A nanobody against a Limimaricola antitoxin-like protein

The starting design is a nanobody (VHH) of 119 residues that lies across helices and loops of an antitoxin Xre/MbcA/ParS-like toxin-binding domain-containing protein from Limimaricola.

Target sequence: MNMEHGLLLDHCTEPDGSINARIMARALGIDISELRQAAPDQARLRETYSIISIVRPWARSASDTWSWYHGKRLARFGGLTPVAMVQAGRVEELKDFLQAGEALVTSWPPAPDMLAMPCDVRPAANS

Starting design: QVQLVESGGGLVQPGGSLRLSCAASGRTFDLPPLNWVRQPPGKGLEWVSGIWGIFSYTTYADSVEGRFTIIRDNDKKMVYLQMTSLKTEDTAVYYCARTRFRTGTLDYEGQGTQVTVSS

Predicted complex (target, then binder):
């Protein structure tokens, strides 16, 4: 988890709940024009922020986060990128997908020790 | 339900190279961490490498770091293990396994693929 980048992203929200696009672009390490192309109004900014906030703690850098959001094709969704999912109004599907793996993902950064430990490997059950 | 099928094993001389393939089916491939584990003759299973998270970060057992590379191709639903500088100690049956959600244990379904490193 990268605490410095999490703190900067936390500063994106104003007291009224609106997203400061300039601070958000800085937190992601991108030009504000790039962010505004992906999220041209407050509704889209809030949706973008909600996705970015879920995944940013898992990333080693802001660049990894934005590269994933803007460019990573998701096979589960027919090759749509996260940004395309948001633009198509499929934010909740994307959140459900990300949160379904949350325990696995959040334990994995601490899990290099777990992966180095003897693992209990077993055949897949009827799961 | 995800099925994992390994292939690409064979007989190779020490110092040689080999690429193992793991074909995944189903719709859970994009998120669950995928791993290579191996069972040397007469020994228990040992973890070799994993690729995890939505950013495809990789980890390796000390014994293979620098020699093996795990690669994930979500479009083809494939995970590979590129092995170089093979040693006789790498002889094993190699399995592709996913990390179980709740316990962190590794689940595998395939029969594995035999890698034999011998003069």
């Amino acid at each position: 988890m990268n605490m410095e980048h999490g703190l900067l992203l936390d500063h994106c929200t104003e007291p009224d709940g609106s997203i400061n696009a300039r601070i958000m672009a800085r937190a992601l390490g991108i030009d504000i024009s790039e962010l505004r192309q992906a999220a041209p109004d407050q509704a889209r900014l809030r949706e973008t922020y909600s996705i970015i906030s879920i995944v940013r703690p898992w990333a080693r850098s802001a660049s990894d986060t934005w590269s994933w959001y803007h460019g990573k094709r998701l096979a589960r969704f027919g090759g749509l990128t996260p940004v395309a999912m948001v633009q198509a109004g499929r934010v909740e599907e994307l959140k459900d997908f990300l949160q379904a793996g949350e325990a696995l993902v959040t334990s994995w950064p601490p899990a290099p020790d777990m992966l180095a430990m003897p693992c209990d490997v077993r055949p897949a059950a009827n799961s | 339900q995800v099925q994992l099928v390994e292939s690409g094993g064979g007989l190779v001389q020490p110092g040689g190279s080999l690429r193992l393939s793991c074909a995944a089916s189903g719709r859970t491939f994009d998120l669950p961490p995928l791993n290579w584990v191996r069972q040397p003759p007469g020994k228990g299973l040992e973890w070799v490498s994993g690729i995890w998270g939505i950013f495809s970060y990789t980890t390796y057992a000390d014994s293979v770091e620098g020699r093996f590379t795990i690669i994930r191709d979500n479009d083809k639903k494939m995970v590979y293990l590129q092995m170089t500088s093979l040693k006789t100690e790498d002889t094993a049956v190699y399995y592709c396994a996913r990390t179980r959600f709740r316990t962190g244990t590794l689940d595998y379904e395939g029969q594995g693929t035999q890698v034999t490193v011998s003069s």

Numbering runs sequentially along each chain, without an antibody scheme. Binder I54 and F55 rest against target V55, W58 and W68, while binder Y57 meets target A59, R60 and D64. Binder D30 hydrogen bonds to the backbone of target A75, binder W52 lies on target W108 and P109, and binder T105 through E109 follow the target's tail. The structures and their effects on binding are computed, not measured, and may be mistaken.

The first candidate, D30E, ranks level with the start, which remains the parent sequence, the best so far and the basis for the next comparison. The aspartate's hydrogen bond to target A75 gives way to glancing contact with target L74, A75, R76 and F97, apparently at little cost.

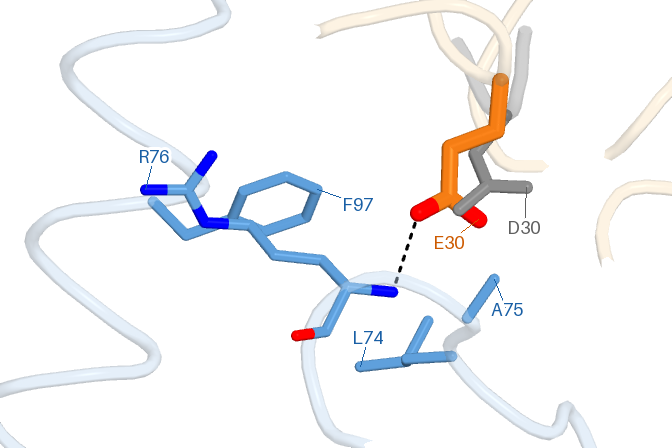
D30E beside target L74, A75, R76 and F97, with the old side chain gray, the new one orange and target residues blue. The close-ups each come from a single predicted structure, whose polar contacts are dashed; some don't hold up in repeat predictions, and the text doesn't count them.

Y57W is computed to be unfavorable. The tyrosine hydrogen bonds to target D64 and the backbone of target R60. Tryptophan is bulkier and has no hydroxyl, which may explain the result, although the candidate has no reliable modelled placement.

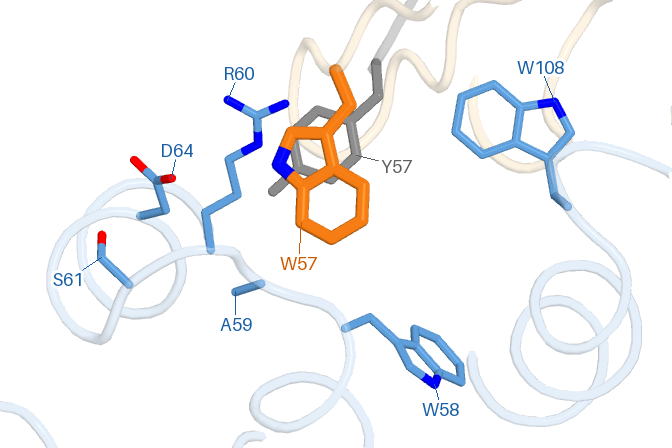
Y57W with target A59, R60, D64 and W108.

The pair W52E+S56D ranks far higher and becomes the parent sequence. Binder S56 only grazes target K72, whereas D56 forms a salt bridge with it. Binder E52 keeps the tryptophan's contact with target W108 but not P109, and binder I54 leaves target V55. The new charge pair is a plausible cause, but neither replacement is tested alone.

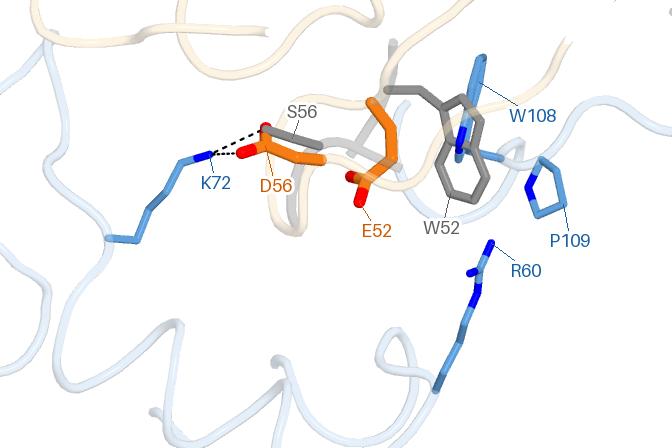
W52E+S56D with target R60, K72, W108 and P109.

With P33I+E52M, the design ranks lower. Both positions still touch target W108, and the methionine also reaches target V105. Added nonpolar contact is evidently not enough, and the contacts do not reveal which replacement is responsible.

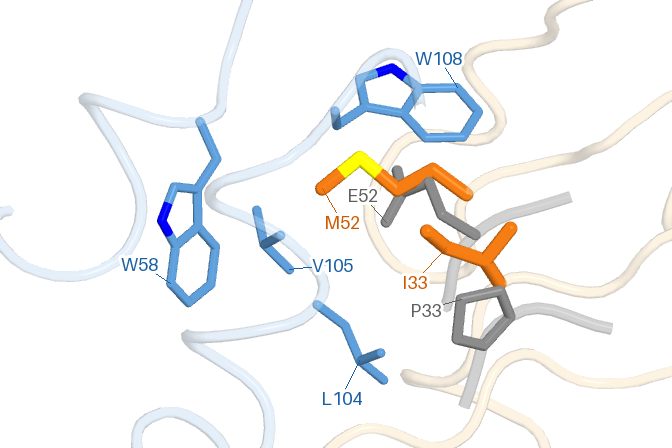
P33I+E52M with target W58, L104, V105 and W108.

P32T is computed to be favorable and is carried forward. The proline rests on target L104, which the threonine scarcely reaches, so contact does not explain the gain. Releasing proline's constraint on the backbone might help the loop settle.

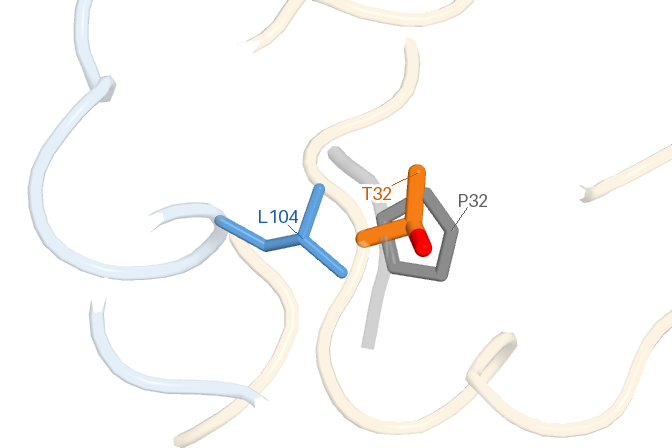
P32T beside target L104.

I54L ranks higher and joins the parent sequence. Leucine retains the isoleucine's contacts with target W58, W68 and V105 and adds target V55. The two side chains are equal in size, so branching farther from the backbone probably suits this nonpolar pocket between helices.

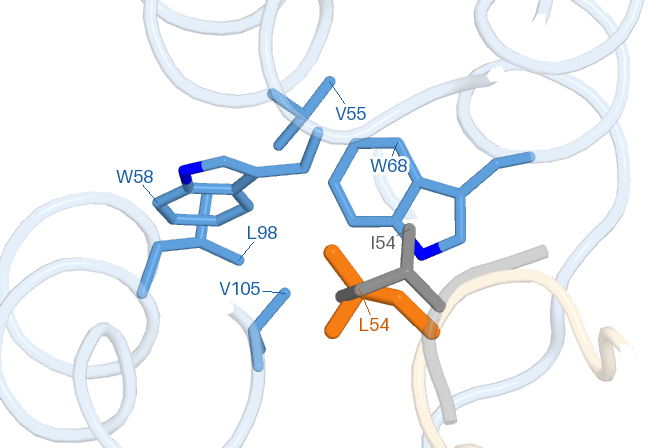
I54L among target V55, W58, W68 and V105.

The candidate Y57D ranks far lower, and its position on the target is uncertain. Aspartate lacks the ring that lies against target A59, R60 and D64, is probably too short for the tyrosine's hydrogen bonds, and could be repelled by D64.

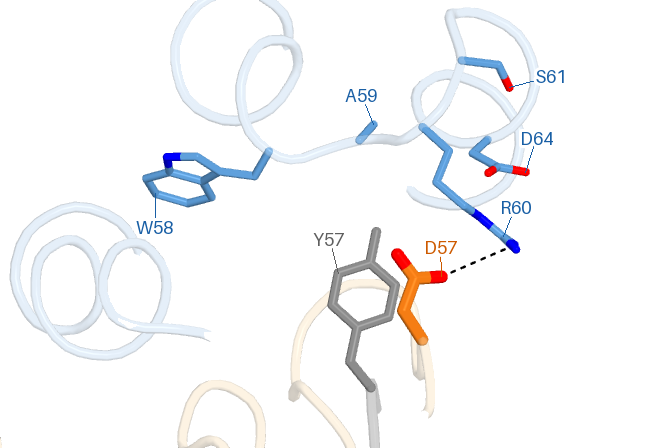
Y57D with target A59, R60 and D64.

Together, T28V+P33F are computed to be unfavorable. The valine loses the threonine's faint contact with target L104, and the phenylalanine meets target L115 where proline meets L104 and W108. The nanobody shifts, bringing its L54 and F101 onto target W108 and giving L54 a backbone hydrogen bond with target W68. The larger ring may force this movement, though its effect is not isolated.

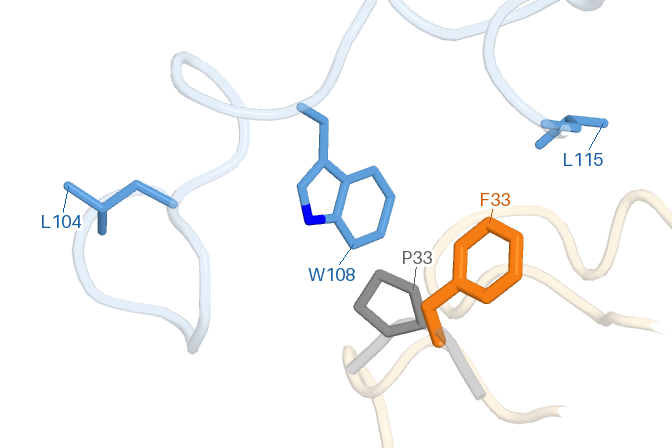
P33F with target L104, W108 and L115.

L54F ranks lower. Phenylalanine keeps the leucine's contacts with target V55, W58 and V105 but exchanges packing against target W68 for a backbone hydrogen bond. Binder G53 gains a backbone hydrogen bond with target K72, while binder P33 leaves target L104. The pocket seems to accommodate leucine more readily than a rigid ring.

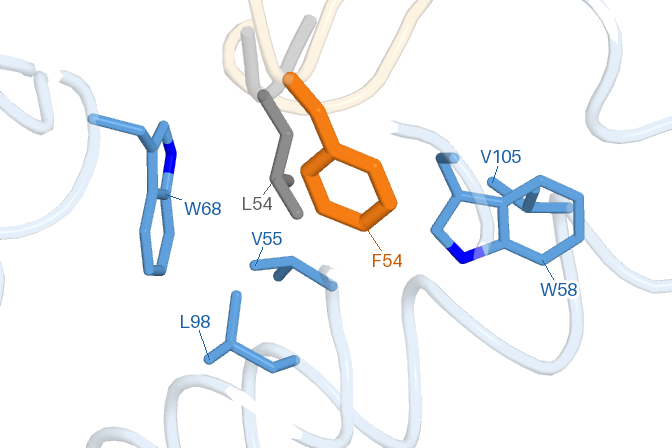
L54F among target V55, W58, W68 and V105.

For P33I+Y57S, the computed effect is strongly unfavorable, and no dependable arrangement emerges. Serine is unlikely to reproduce the tyrosine's packing and hydrogen bonds at target R60 and D64, but removing the proline from target L104 and W108 may also contribute.

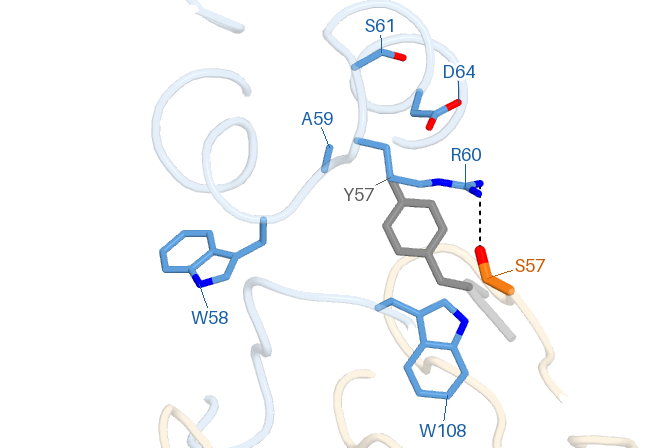
Y57S with target A59, R60, D64 and W108.

The combination F55Y+T105R ranks lower. Tyrosine preserves the phenylalanine's packing and adds hydrogen bonds to target T65 and the backbone of target V55. Arginine keeps the threonine's contact with target D120 but loses target R122. Burying a hydroxyl may cost more than its bonds repay, or the arginine may be poorly suited near R122; the two effects cannot be separated.

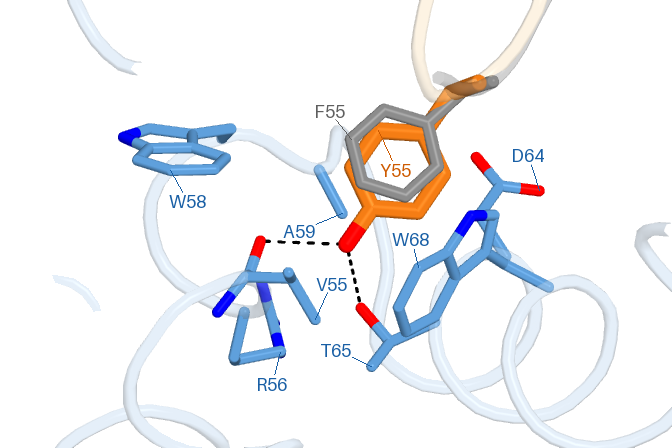
F55Y with target V55, W58, T65 and W68.

F55M is computed to be strongly unfavorable. The phenylalanine sits among target W58, A59, D64 and W68, whereas methionine touches only target S67 and W68. The nanobody moves, gaining contacts with target L98, A100 and G101 but losing others, including the hydrogen bond from binder Y57 to target R60. The flat ring appears to hold its neighbors in register.

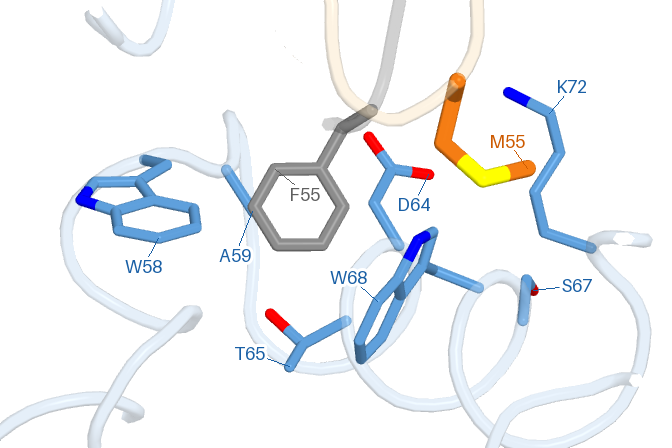
F55M with target W58, A59, D64, S67 and W68.

With D30E+Y57R, the candidate ranks far lower. The glutamate keeps the contacts that binder D30 now makes, including hydrogen bonds to the backbone of target A75 and R76. The arginine forms a salt bridge with target D64 but puts positive charge near target R60 and loses the tyrosine's bond to that backbone. The nanobody also shifts, giving up contacts with target R73 and L104. Since D30E is neutral in an earlier parent sequence, Y57R is the likelier cause.

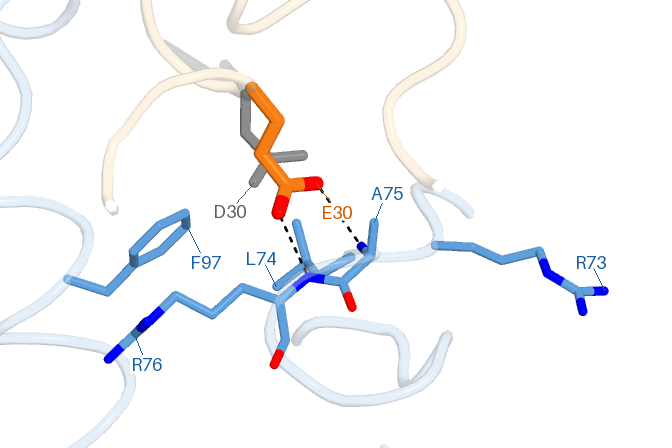
D30E with target R73, L74, A75, R76 and F97.

Y57E ranks far lower. Glutamate forms a salt bridge with target R60 but approaches the like charge of target D64 and lacks the tyrosine's hydrogen bonds, while binder P33 leaves target L104. With opposite charges side by side, this site seems to repel a charged residue of either sign even as it attracts it.

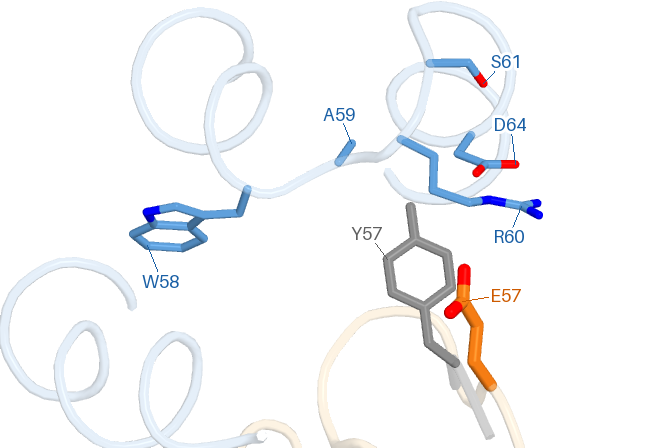
Y57E with target A59, R60 and D64.

The replacement F55T is computed to be highly unfavorable, and the model cannot place the nanobody with confidence. A small, polar threonine presumably cannot fill the space that phenylalanine occupies against target W58 and W68.

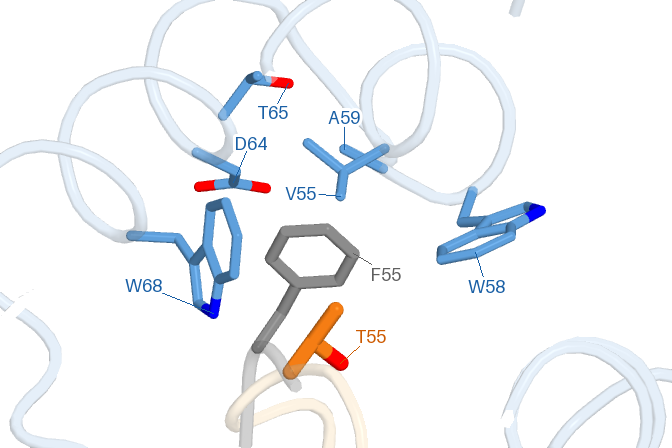
F55T laid onto the parent sequence's pose, with target V55, W58, A59, D64 and W68.

R27I+F101G ranks higher and is retained. Binder R27 lies near the like charge of target R76, whereas isoleucine makes no lasting contact. Binder position 101 only brushes target S107, before and after. Elsewhere, binder T28 gains target F97, binder L31 gains target L104 as binder P33 leaves it, and binder L54 forms a backbone hydrogen bond with target K72. Relief of repulsion is a reasonable explanation, but the gain belongs to the pair.

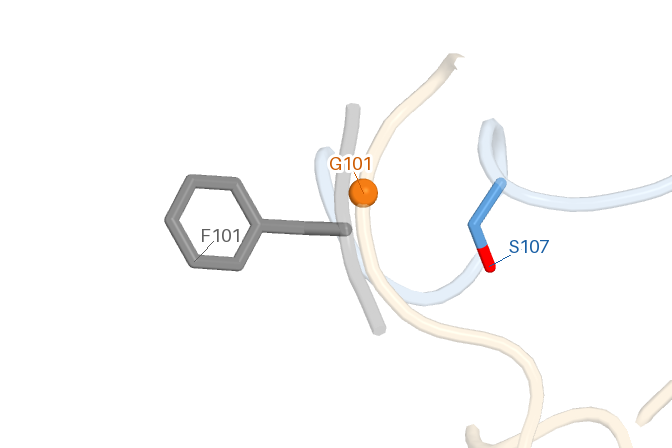
F101G beside target S107.

The highest-ranked design of the series carries R27I+P32T+W52E+I54L+S56D+F101G. It ranks far higher than the start, and its interface is predicted with confidence.

Final design: QVQLVESGGGLVQPGGSLRLSCAASGITFDLTPLNWVRQPPGKGLEWVSGIEGLFDYTTYADSVEGRFTIIRDNDKKMVYLQMTSLKTEDTAVYYCARTRGRTGTLDYEGQGTQVTVSS

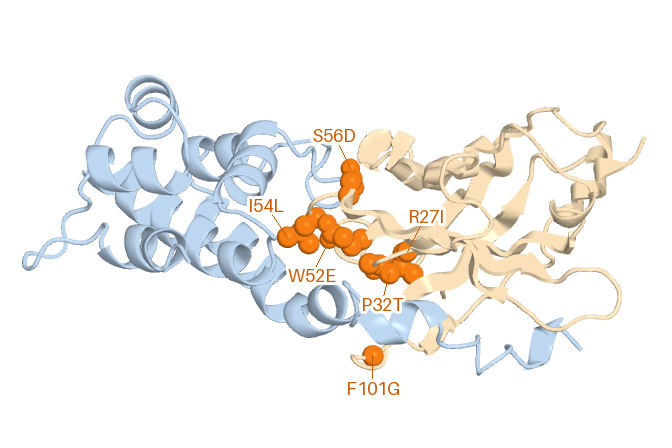
The whole final complex, with the target pale blue, the binder pale orange and side chains that differ from the start as orange spheres.

Against this target, the predictions favor an interface built around binder positions 54 to 57. Leucine at 54 and phenylalanine at 55 fit the nonpolar surface of target V55, W58 and W68. Tyrosine at 57 offers an uncharged ring and hydrogen bonds between target R60 and D64. Aspartate at 56 pairs with target K72 and is favored together with glutamate at 52.

Around this core, the preferred binder has aspartate at 30 against the backbone of target A75 and R76, threonine at 32 and proline at 33 on target W108, with isoleucine at 27 alongside glycine at 101. The evidence for positions 27, 33 and 101 comes only from paired replacements. The predictions argue most strongly against a charge at 57 or a nonaromatic residue at 55, and also against tryptophan at 57 or phenylalanine at 54. An added salt bridge or hydrogen bond is not expected to strengthen binding if it disturbs this fit.